# Minibinder design against a fibronectin type-III domain-containing protein

This site asks a binder to pair with exposed backbone and cover nonpolar side chains that lie among charged ones. It is formed by strands and loops of a fibronectin type-III domain-containing protein from Candidatus Cloacimonadota. All structures and effects on binding here are computed, not measured, and reflect how a prediction model judges the interface.

Target sequence: MKRSNPLDPNGNGDITVPEPVTGISHTTSSQHQNPCWVNIKWVANSASNTDGYFIYRGMGYYSSYALVGDVKTNEFMHSSADDPSVQPKIDFYYRISAYKIYPEGKLEGRRSEPYWVRIP

Starting minibinder, 69 residues: DDKNYRSLIISIEKDGKVLYITFKFDKNGNLVGVKAQLLGGGEILEVKMKKDAKKALEKVKEIVKKFLQ

The two are predicted to dock like this:
């Protein structure tokens, strides 16, 4: 019966999507600091099916989200030194997904709920 | 909703830039979306169409060719 297909959300093979991340928290640069930044952390997935994480950012809770990070650890530094769109006194919303690496590419799990950040 | 779809992402790196291509599939394994973006650089292409997936793949090939120049 069973055909392994990593792209089938109802698949029953040896391929599974990573669990959603939990425990998102952050710190930021101080007011007037340049470069300004946000450092986002979460609880690392305990499942063996996680090889890394994608970080997305949007300008509103229900906005579109752009990919801004691809990391192997449970932490992401988003700094104006690397990305000039990072600015103080602007509302940003972050979403994070875990991924597992397969020969076909990175299979992404569900994105977290939007997480509000504002650099002072 | 998100439980009815899976996303497969590949990346291509050249000259310190990374191009990400996302393929979105429905529960039956049909390609229903394709997206291309530079890391931190915004979206270059997004196509959310069941019947236009072949056109989206051709556009992705064109984007990859230009990126690799």
């Amino acid at each position: 019966m069973k055909r392994s297909n990593p792209l089938d959300p109802n698949g029953n093979g040896d391929i599974t999507v990573p669990e959603p991340v939990t425990g998102i928290s952050h710190t930021t640069s101080s007011q007037h600091q340049n470069p300004c930044w946000v450092n986002i952390k979460w609880v690392a997935n305990s499942a063996s099916n996680t090889d890394g994480y994608f970080i997305y950012r949007g300008m509103g809770y229900y906005s579109s989200y752009a990919l801004v990070g691809d990391v192997k650890t449970n932490e992401f530094m988003h700094s104006s030194a690397d990305d000039p769109s990072v600015q103080p006194k602007i509302d940003f919303y972050y979403r994070i997904s875990a991924y597992k690496i397969y020969p076909e590419g990175k299979l992404e799990g569900r994105r977290s709920e939007p997480y509000w950040v504002r650099i002072p | 909703d998100d439980k009815n779809y899976r996303s497969l992402i590949i990346s291509i790196e050249k000259d310190g830039k990374v191009l990400y291509i996302t393929f979105k599939f429905d529960k039956n394994g049909n390609l229903v979306g394709v997206k291309a973006q530079l890391l931190g650089g915004g979206e270059i292409l997004e196509v959310k169409m069941k019947k236009d997936a072949k056109k989206a793949l051709e556009k992705v090939k064109e984007i990859v060719k230009k990126f690799l120049q």

The binder's first strand pairs through Ser7 and Ile9 with the backbone of target Glu108 and Lys106, while its Arg6 and Leu8 reach the target's N-terminal loop. Binder Tyr20, Gln37, Leu39 and Gly40 gather around target Leu67. Each design modifies the current lead, initially this starting sequence.

Design 1. As a result of Asn4Lys/Leu39Asp, predicted affinity decreases sharply. In the current lead, loop residue Asn4 only grazes target Pro9, whereas Leu39, in another loop, rests on target Leu67, Val68 and Gly69. The new binder cannot be placed reliably. A carboxylate on that nonpolar patch is the likelier cause, though the two changes are not separated. Both are dropped.

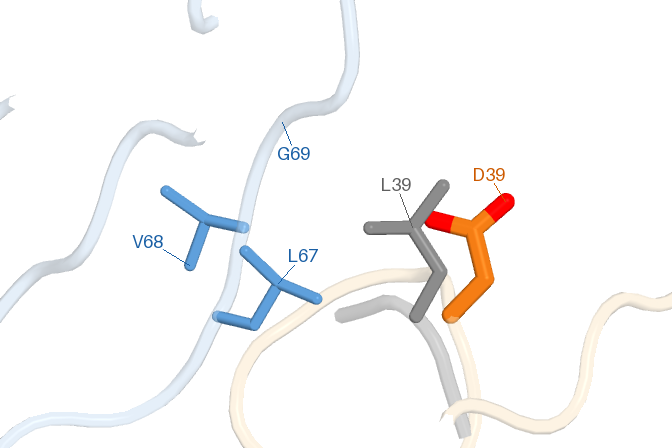
Leu39Asp beside target Leu67, Val68 and Gly69, with the old side chain gray, the new one orange and target residues blue. Only one of the repeated predictions is pictured each time, with dashes for its possible hydrogen bonds; the text follows the consensus of the predictions, so the two can differ.

Design 2. Introducing Tyr20His into the binder greatly lowers its predicted affinity for the target. From the second strand, Tyr20 lies against target Phe54, Leu67 and Asp70 and hydrogen bonds to Asp70. With histidine, no dependable complex emerges. The smaller, more polar ring probably cannot supply both the packing and the reach of the hydroxyl, so tyrosine stays.

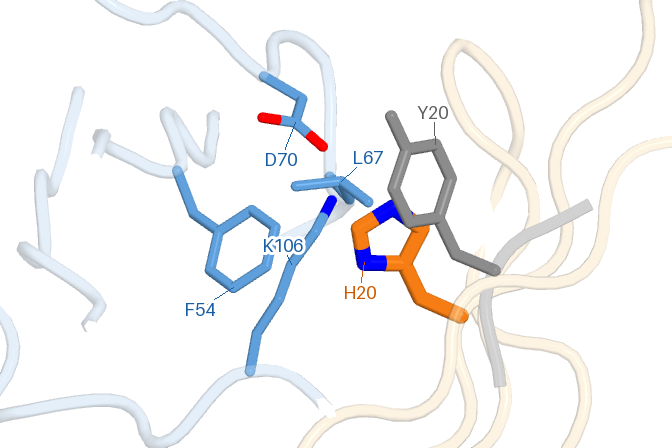
Tyr20His with target Phe54, Leu67, Asp70 and Lys106.

Design 3. The expected effect of Tyr5Trp/Phe25Ala on affinity is beneficial. On the first strand, Tyr5 merely brushes target Pro9, but tryptophan covers target Leu7, Asp8 and Pro9. Second-strand position 25 still touches target Leu7 as alanine. Binder Leu8 also gains contact with target Pro6, while binder Arg6 loses target Pro9. The broader ring plausibly helps, but neither change is tested alone. Both enter the current lead.

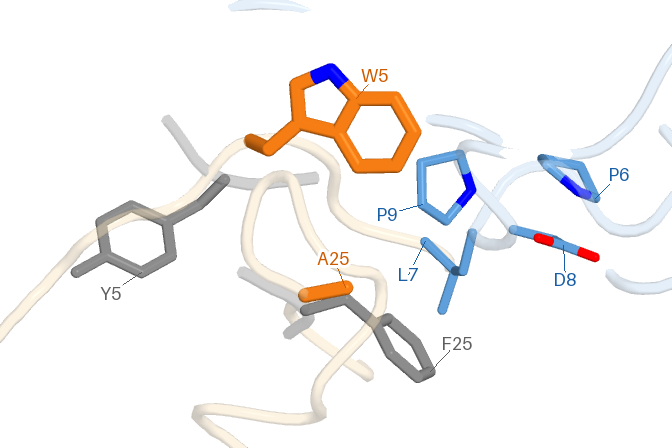
Tyr5Trp/Phe25Ala with target Pro6, Leu7, Asp8 and Pro9.

Design 4. Here is the call for Gly42Val: predicted binding is flat. This fourth-strand position makes no persistent target contact as either residue, so the added nonpolar bulk apparently has nothing to cover. The current lead keeps glycine.

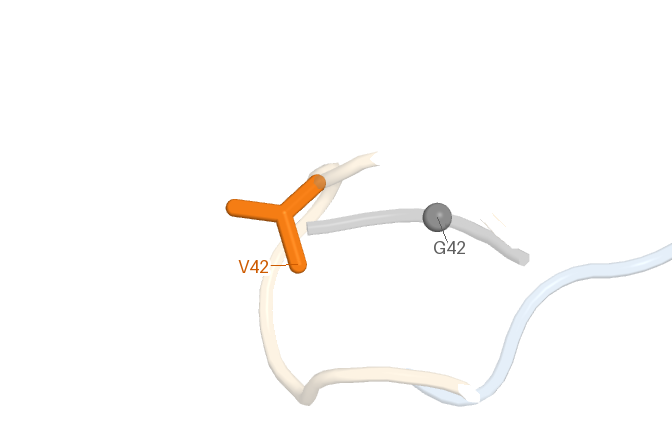
Gly42Val, with the old binder laid onto the new pose and no target residue near enough to draw.

Design 5. As a result of Leu8Glu, computed affinity falls steeply. First-strand Leu8 nestles between target Pro6 and Leu7 and the target stretch from Glu104 to Leu107. Glutamate leaves the binding arrangement uncertain. Burying a charge here, close to target Glu104, would probably cost hydration as well as nonpolar packing. Leucine stays.

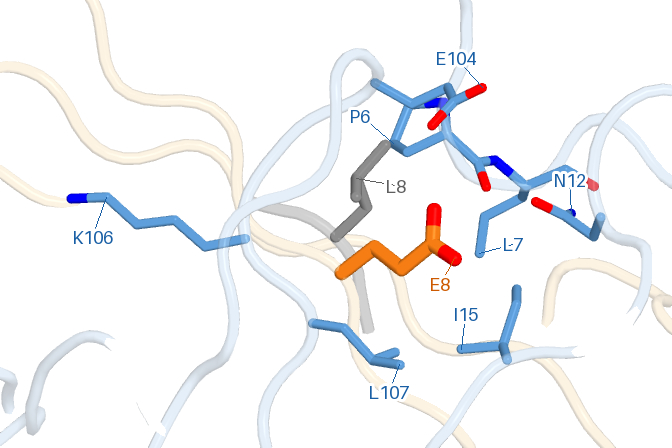
Leu8Glu among target residues including Pro6, Leu7, Glu104, Lys106 and Leu107.

Design 6. Introducing Trp5Tyr/Gln37Ser lowers the binder's modelled affinity. Position 5 gives up its hold on target Leu7, Asp8 and Pro9. On the third strand, Gln37 touches target Leu67 and hydrogen bonds to its backbone, while the shorter serine makes no lasting contact. Either loss could explain the decline, and neither change is kept.

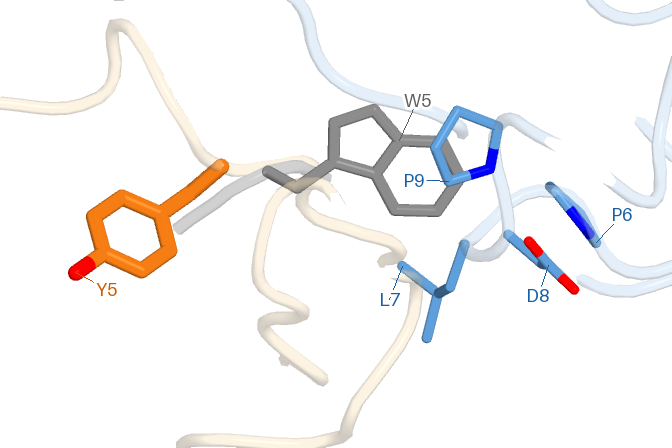
Trp5Tyr with target Pro6, Leu7, Asp8 and Pro9.

Design 7. The predicted effect of Asn4Tyr on affinity is beneficial. Asparagine in this binder loop has no steady partner, whereas tyrosine lies against target Arg110 and makes a backbone hydrogen bond to it. Aromatic rings suit arginine's broad surface, which may steady this end of the binder. Binder Ser7 also gains a hydrogen bond to target Glu108, although binder Lys24 now approaches the like-charged target Arg111. Tyr4 joins the current lead.

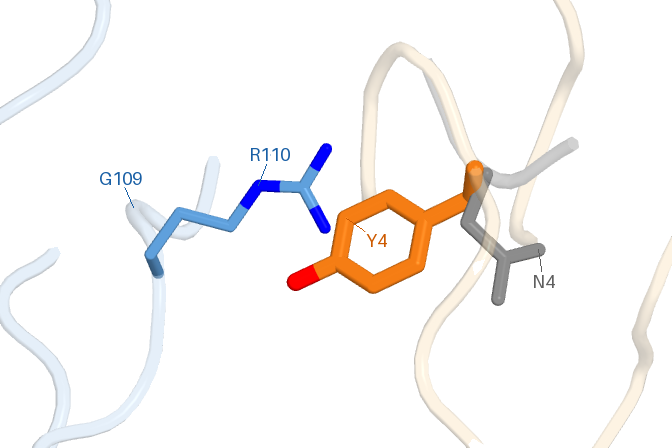
Asn4Tyr with target Gly109 and Arg110.

Design 8. The call for Lys35Arg is that predicted binding stays level. Either side chain hydrogen bonds from the third strand to the backbone of target Tyr65. Arginine also comes close to the positive charge of target Arg111, with no evident net effect. Lysine is retained.

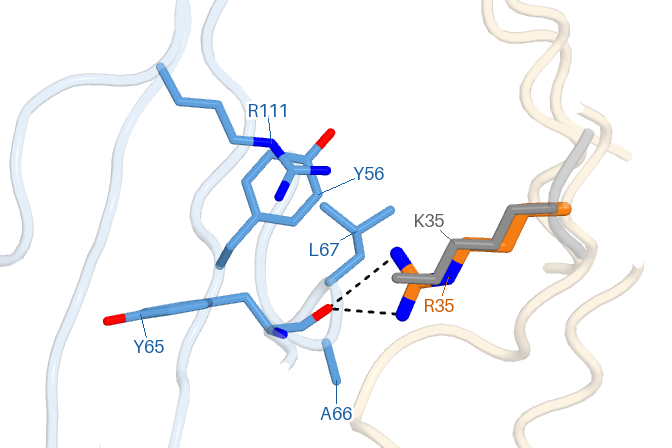
Lys35Arg with target Tyr56, Tyr65, Ala66, Leu67 and Arg111.

Design 9. As a result of Arg6Tyr, predicted affinity decreases greatly. First-strand Arg6 hydrogen bonds to the backbone of target Pro6 and lies along target Ile15, Val17 and Leu107. Tyrosine keeps only Val17. Binder Tyr4 also loses its hydrogen bond to target Arg110, and binder Trp5 loses target Leu7 and Asp8. A rigid ring seems unable to replace a long, flexible chain with a polar tip. The change is discarded.

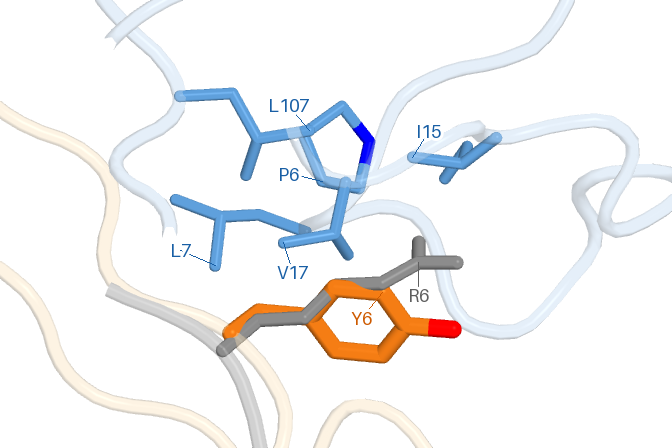
Arg6Tyr with target Pro6, Leu7, Ile15, Val17 and Leu107.

Design 10. Introducing Met49Asn into the binder raises its predicted affinity for the target. Neither residue at this loop position makes steady contact with the target, so the contacts do not explain the gain. Asn49 is carried into the current lead.

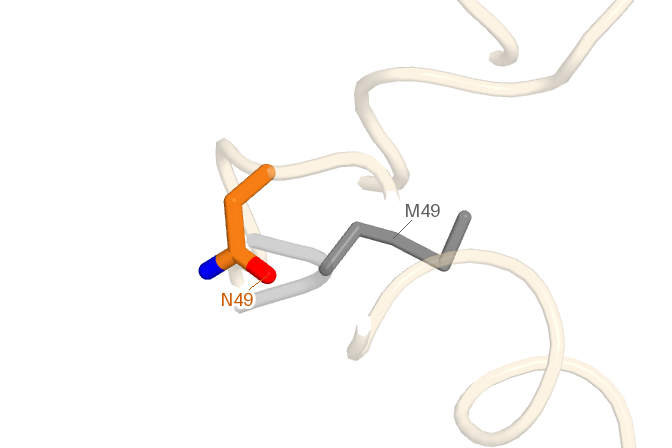
Met49Asn, with the old binder superimposed on the new pose and no target residue close enough to show.

Design 11. For Ser11Ala/Lys27Pro, essentially no effect on affinity is expected. First-strand position 11 skims target Lys106, and loop position 27 skims target Pro9, both before and after. Such marginal contacts probably contribute little, and the changes are not adopted.

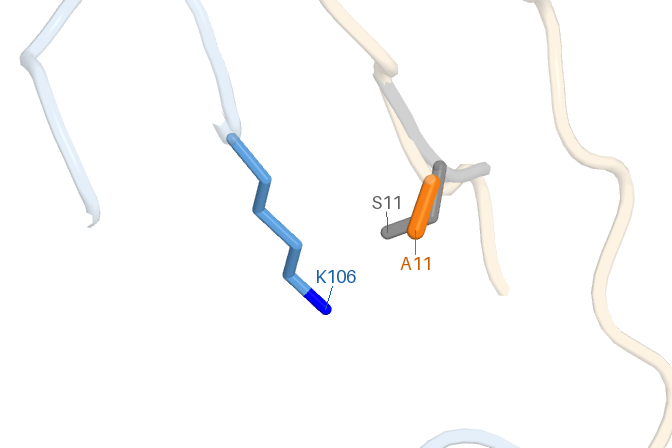
Ser11Ala beside target Lys106.

Design 12. Here is the call for Tyr4Asn/Lys50Glu: predicted binding is down. Loop position 4 releases target Arg110. The salt bridge from binder Asp1 to target Arg95 disappears, as do binder Ser7's extra hydrogen bond to target Glu108 and binder Lys24's approach to target Arg111. Helix position 50 has no steady target contact either way. Together with design 7, this points to the missing tyrosine as the likely cause. Neither change is kept.

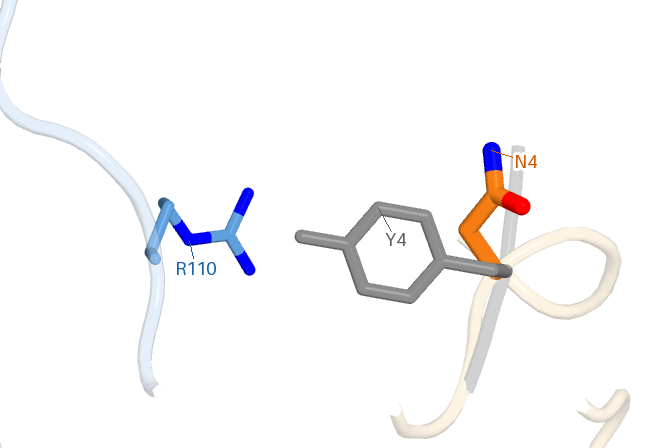
Tyr4Asn beside target Arg110.

Design 13. As a result of Arg6Asn/Phe23Tyr, modelled affinity drops sharply. Asparagine loses the hydrogen bond to target Pro6 and only grazes target Val17 and Leu107. Binder Tyr4 and Trp5 lose the same contacts as in design 9. Second-strand Tyr23 sits more fully against target Leu7 than phenylalanine does, so losing arginine is the likelier cause, though it is not isolated here. The current lead is unchanged.

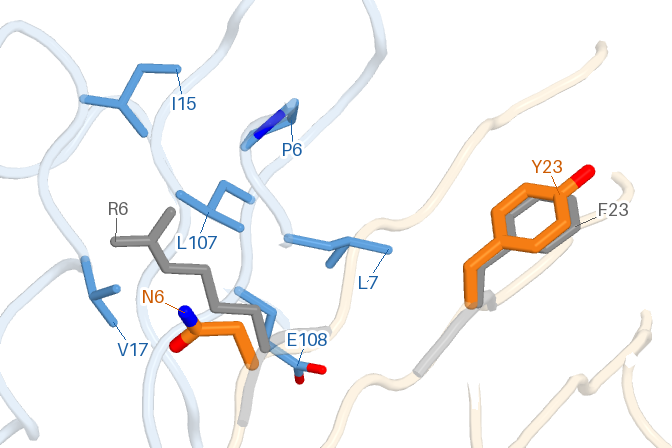
Arg6Asn/Phe23Tyr with target Pro6, Leu7, Ile15, Val17, Leu107 and Glu108.

Design 14. Introducing Ser7Gln lowers the binder's expected affinity. Glutamine preserves this first-strand position's backbone and side-chain hydrogen bonding to target Glu108 and even adds packing against it. However, binder Tyr4 comes away from target Arg110, and binder Lys24 moves away from target Arg111. The longer side chain may shift the neighbouring loop, losing more at Tyr4 than it gains locally. Serine stays.

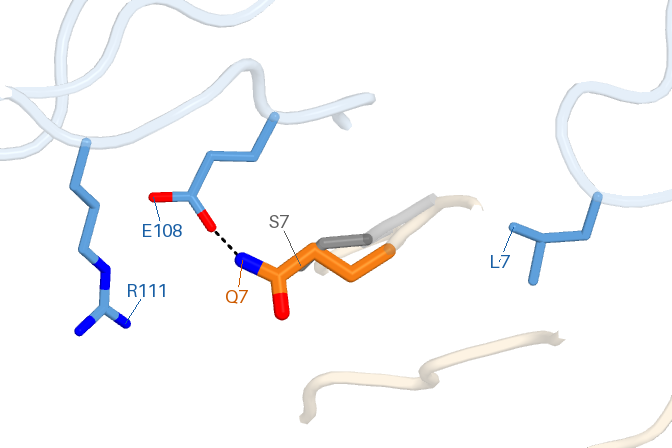
Ser7Gln with target Leu7, Glu108 and Arg111.

Design 15. For Ala25Ser, no appreciable effect on affinity is expected. Both small side chains touch target Leu7 from the second strand, so a hydroxyl appears tolerated. Binder Lys24 no longer sits near target Arg111, but this brings no evident benefit. Alanine is retained.

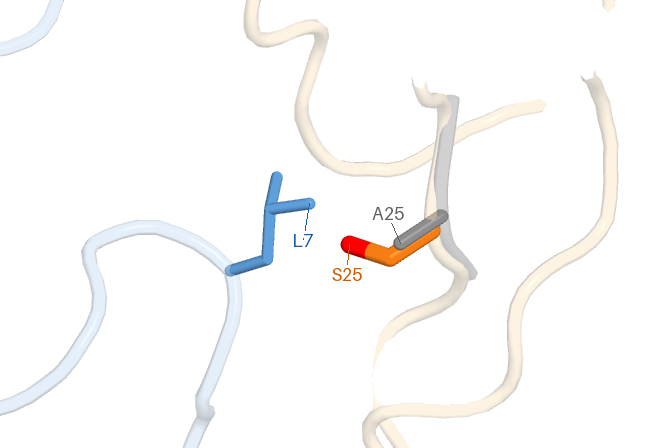
Ala25Ser beside target Leu7.

Design 16. The call for Leu39Val is that predicted binding goes down. Leucine in this loop covers target Leu67, Val68 and Gly69, while valine makes no lasting contact. The backbone hydrogen bond between binder Gly40 and target Leu67 also goes. Valine is nonpolar but shorter and branched nearer the backbone, suggesting that reach and shape matter here. Leucine stays.

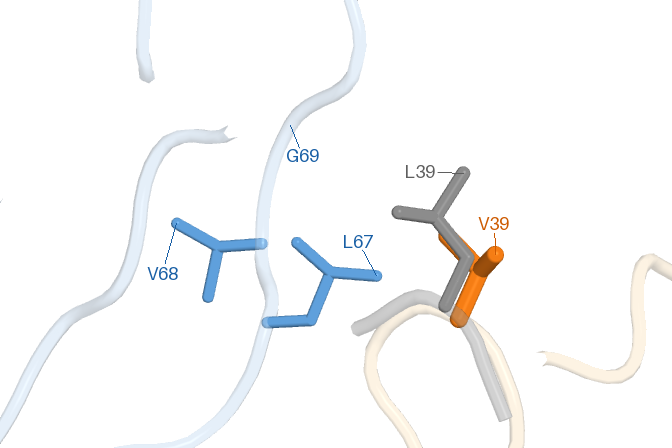
Leu39Val with target Leu67, Val68 and Gly69.

The best design overall is design 10, which carries Asn4Tyr/Tyr5Trp/Phe25Ala/Met49Asn. It is predicted to bind far better than the start, and its interface is modelled with confidence.

Final sequence: DDKYWRSLIISIEKDGKVLYITFKADKNGNLVGVKAQLLGGGEILEVKNKKDAKKALEKVKEIVKKFLQ

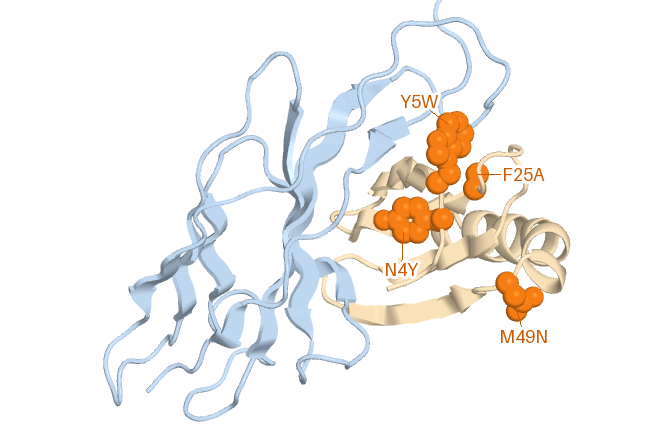
The whole final complex, with the target pale blue, the binder pale orange and side chains that differ from the start as orange spheres.

The predictions favor a binder whose first strand pairs with target Lys106 and Glu108 through positions 9 and 7, with a compact serine preferred over glutamine at 7. Around that pairing, they favor aromatic Tyr4 against target Arg110 and probably broad Trp5 over the target's N-terminal loop. Binder Arg6 supplies both nonpolar reach and a hydrogen bond to target backbone, and Leu8 supplies a nonpolar plug between the target's loop and strand.

Around target Leu67, the predictions favor binder Tyr20, with its ring on target Phe54 and a hydrogen bond to target Asp70, and a side chain with leucine's length and nonpolar character at 39. Binder positions 11, 25, 27, 35 and 42 tolerate the changes tried, and Asn49 is favored for reasons the contacts do not reveal. The predictions argue against an acid at 8 or, probably, 39, against shortening 20 or 39, and against trading Arg6 for a ring or a short amide.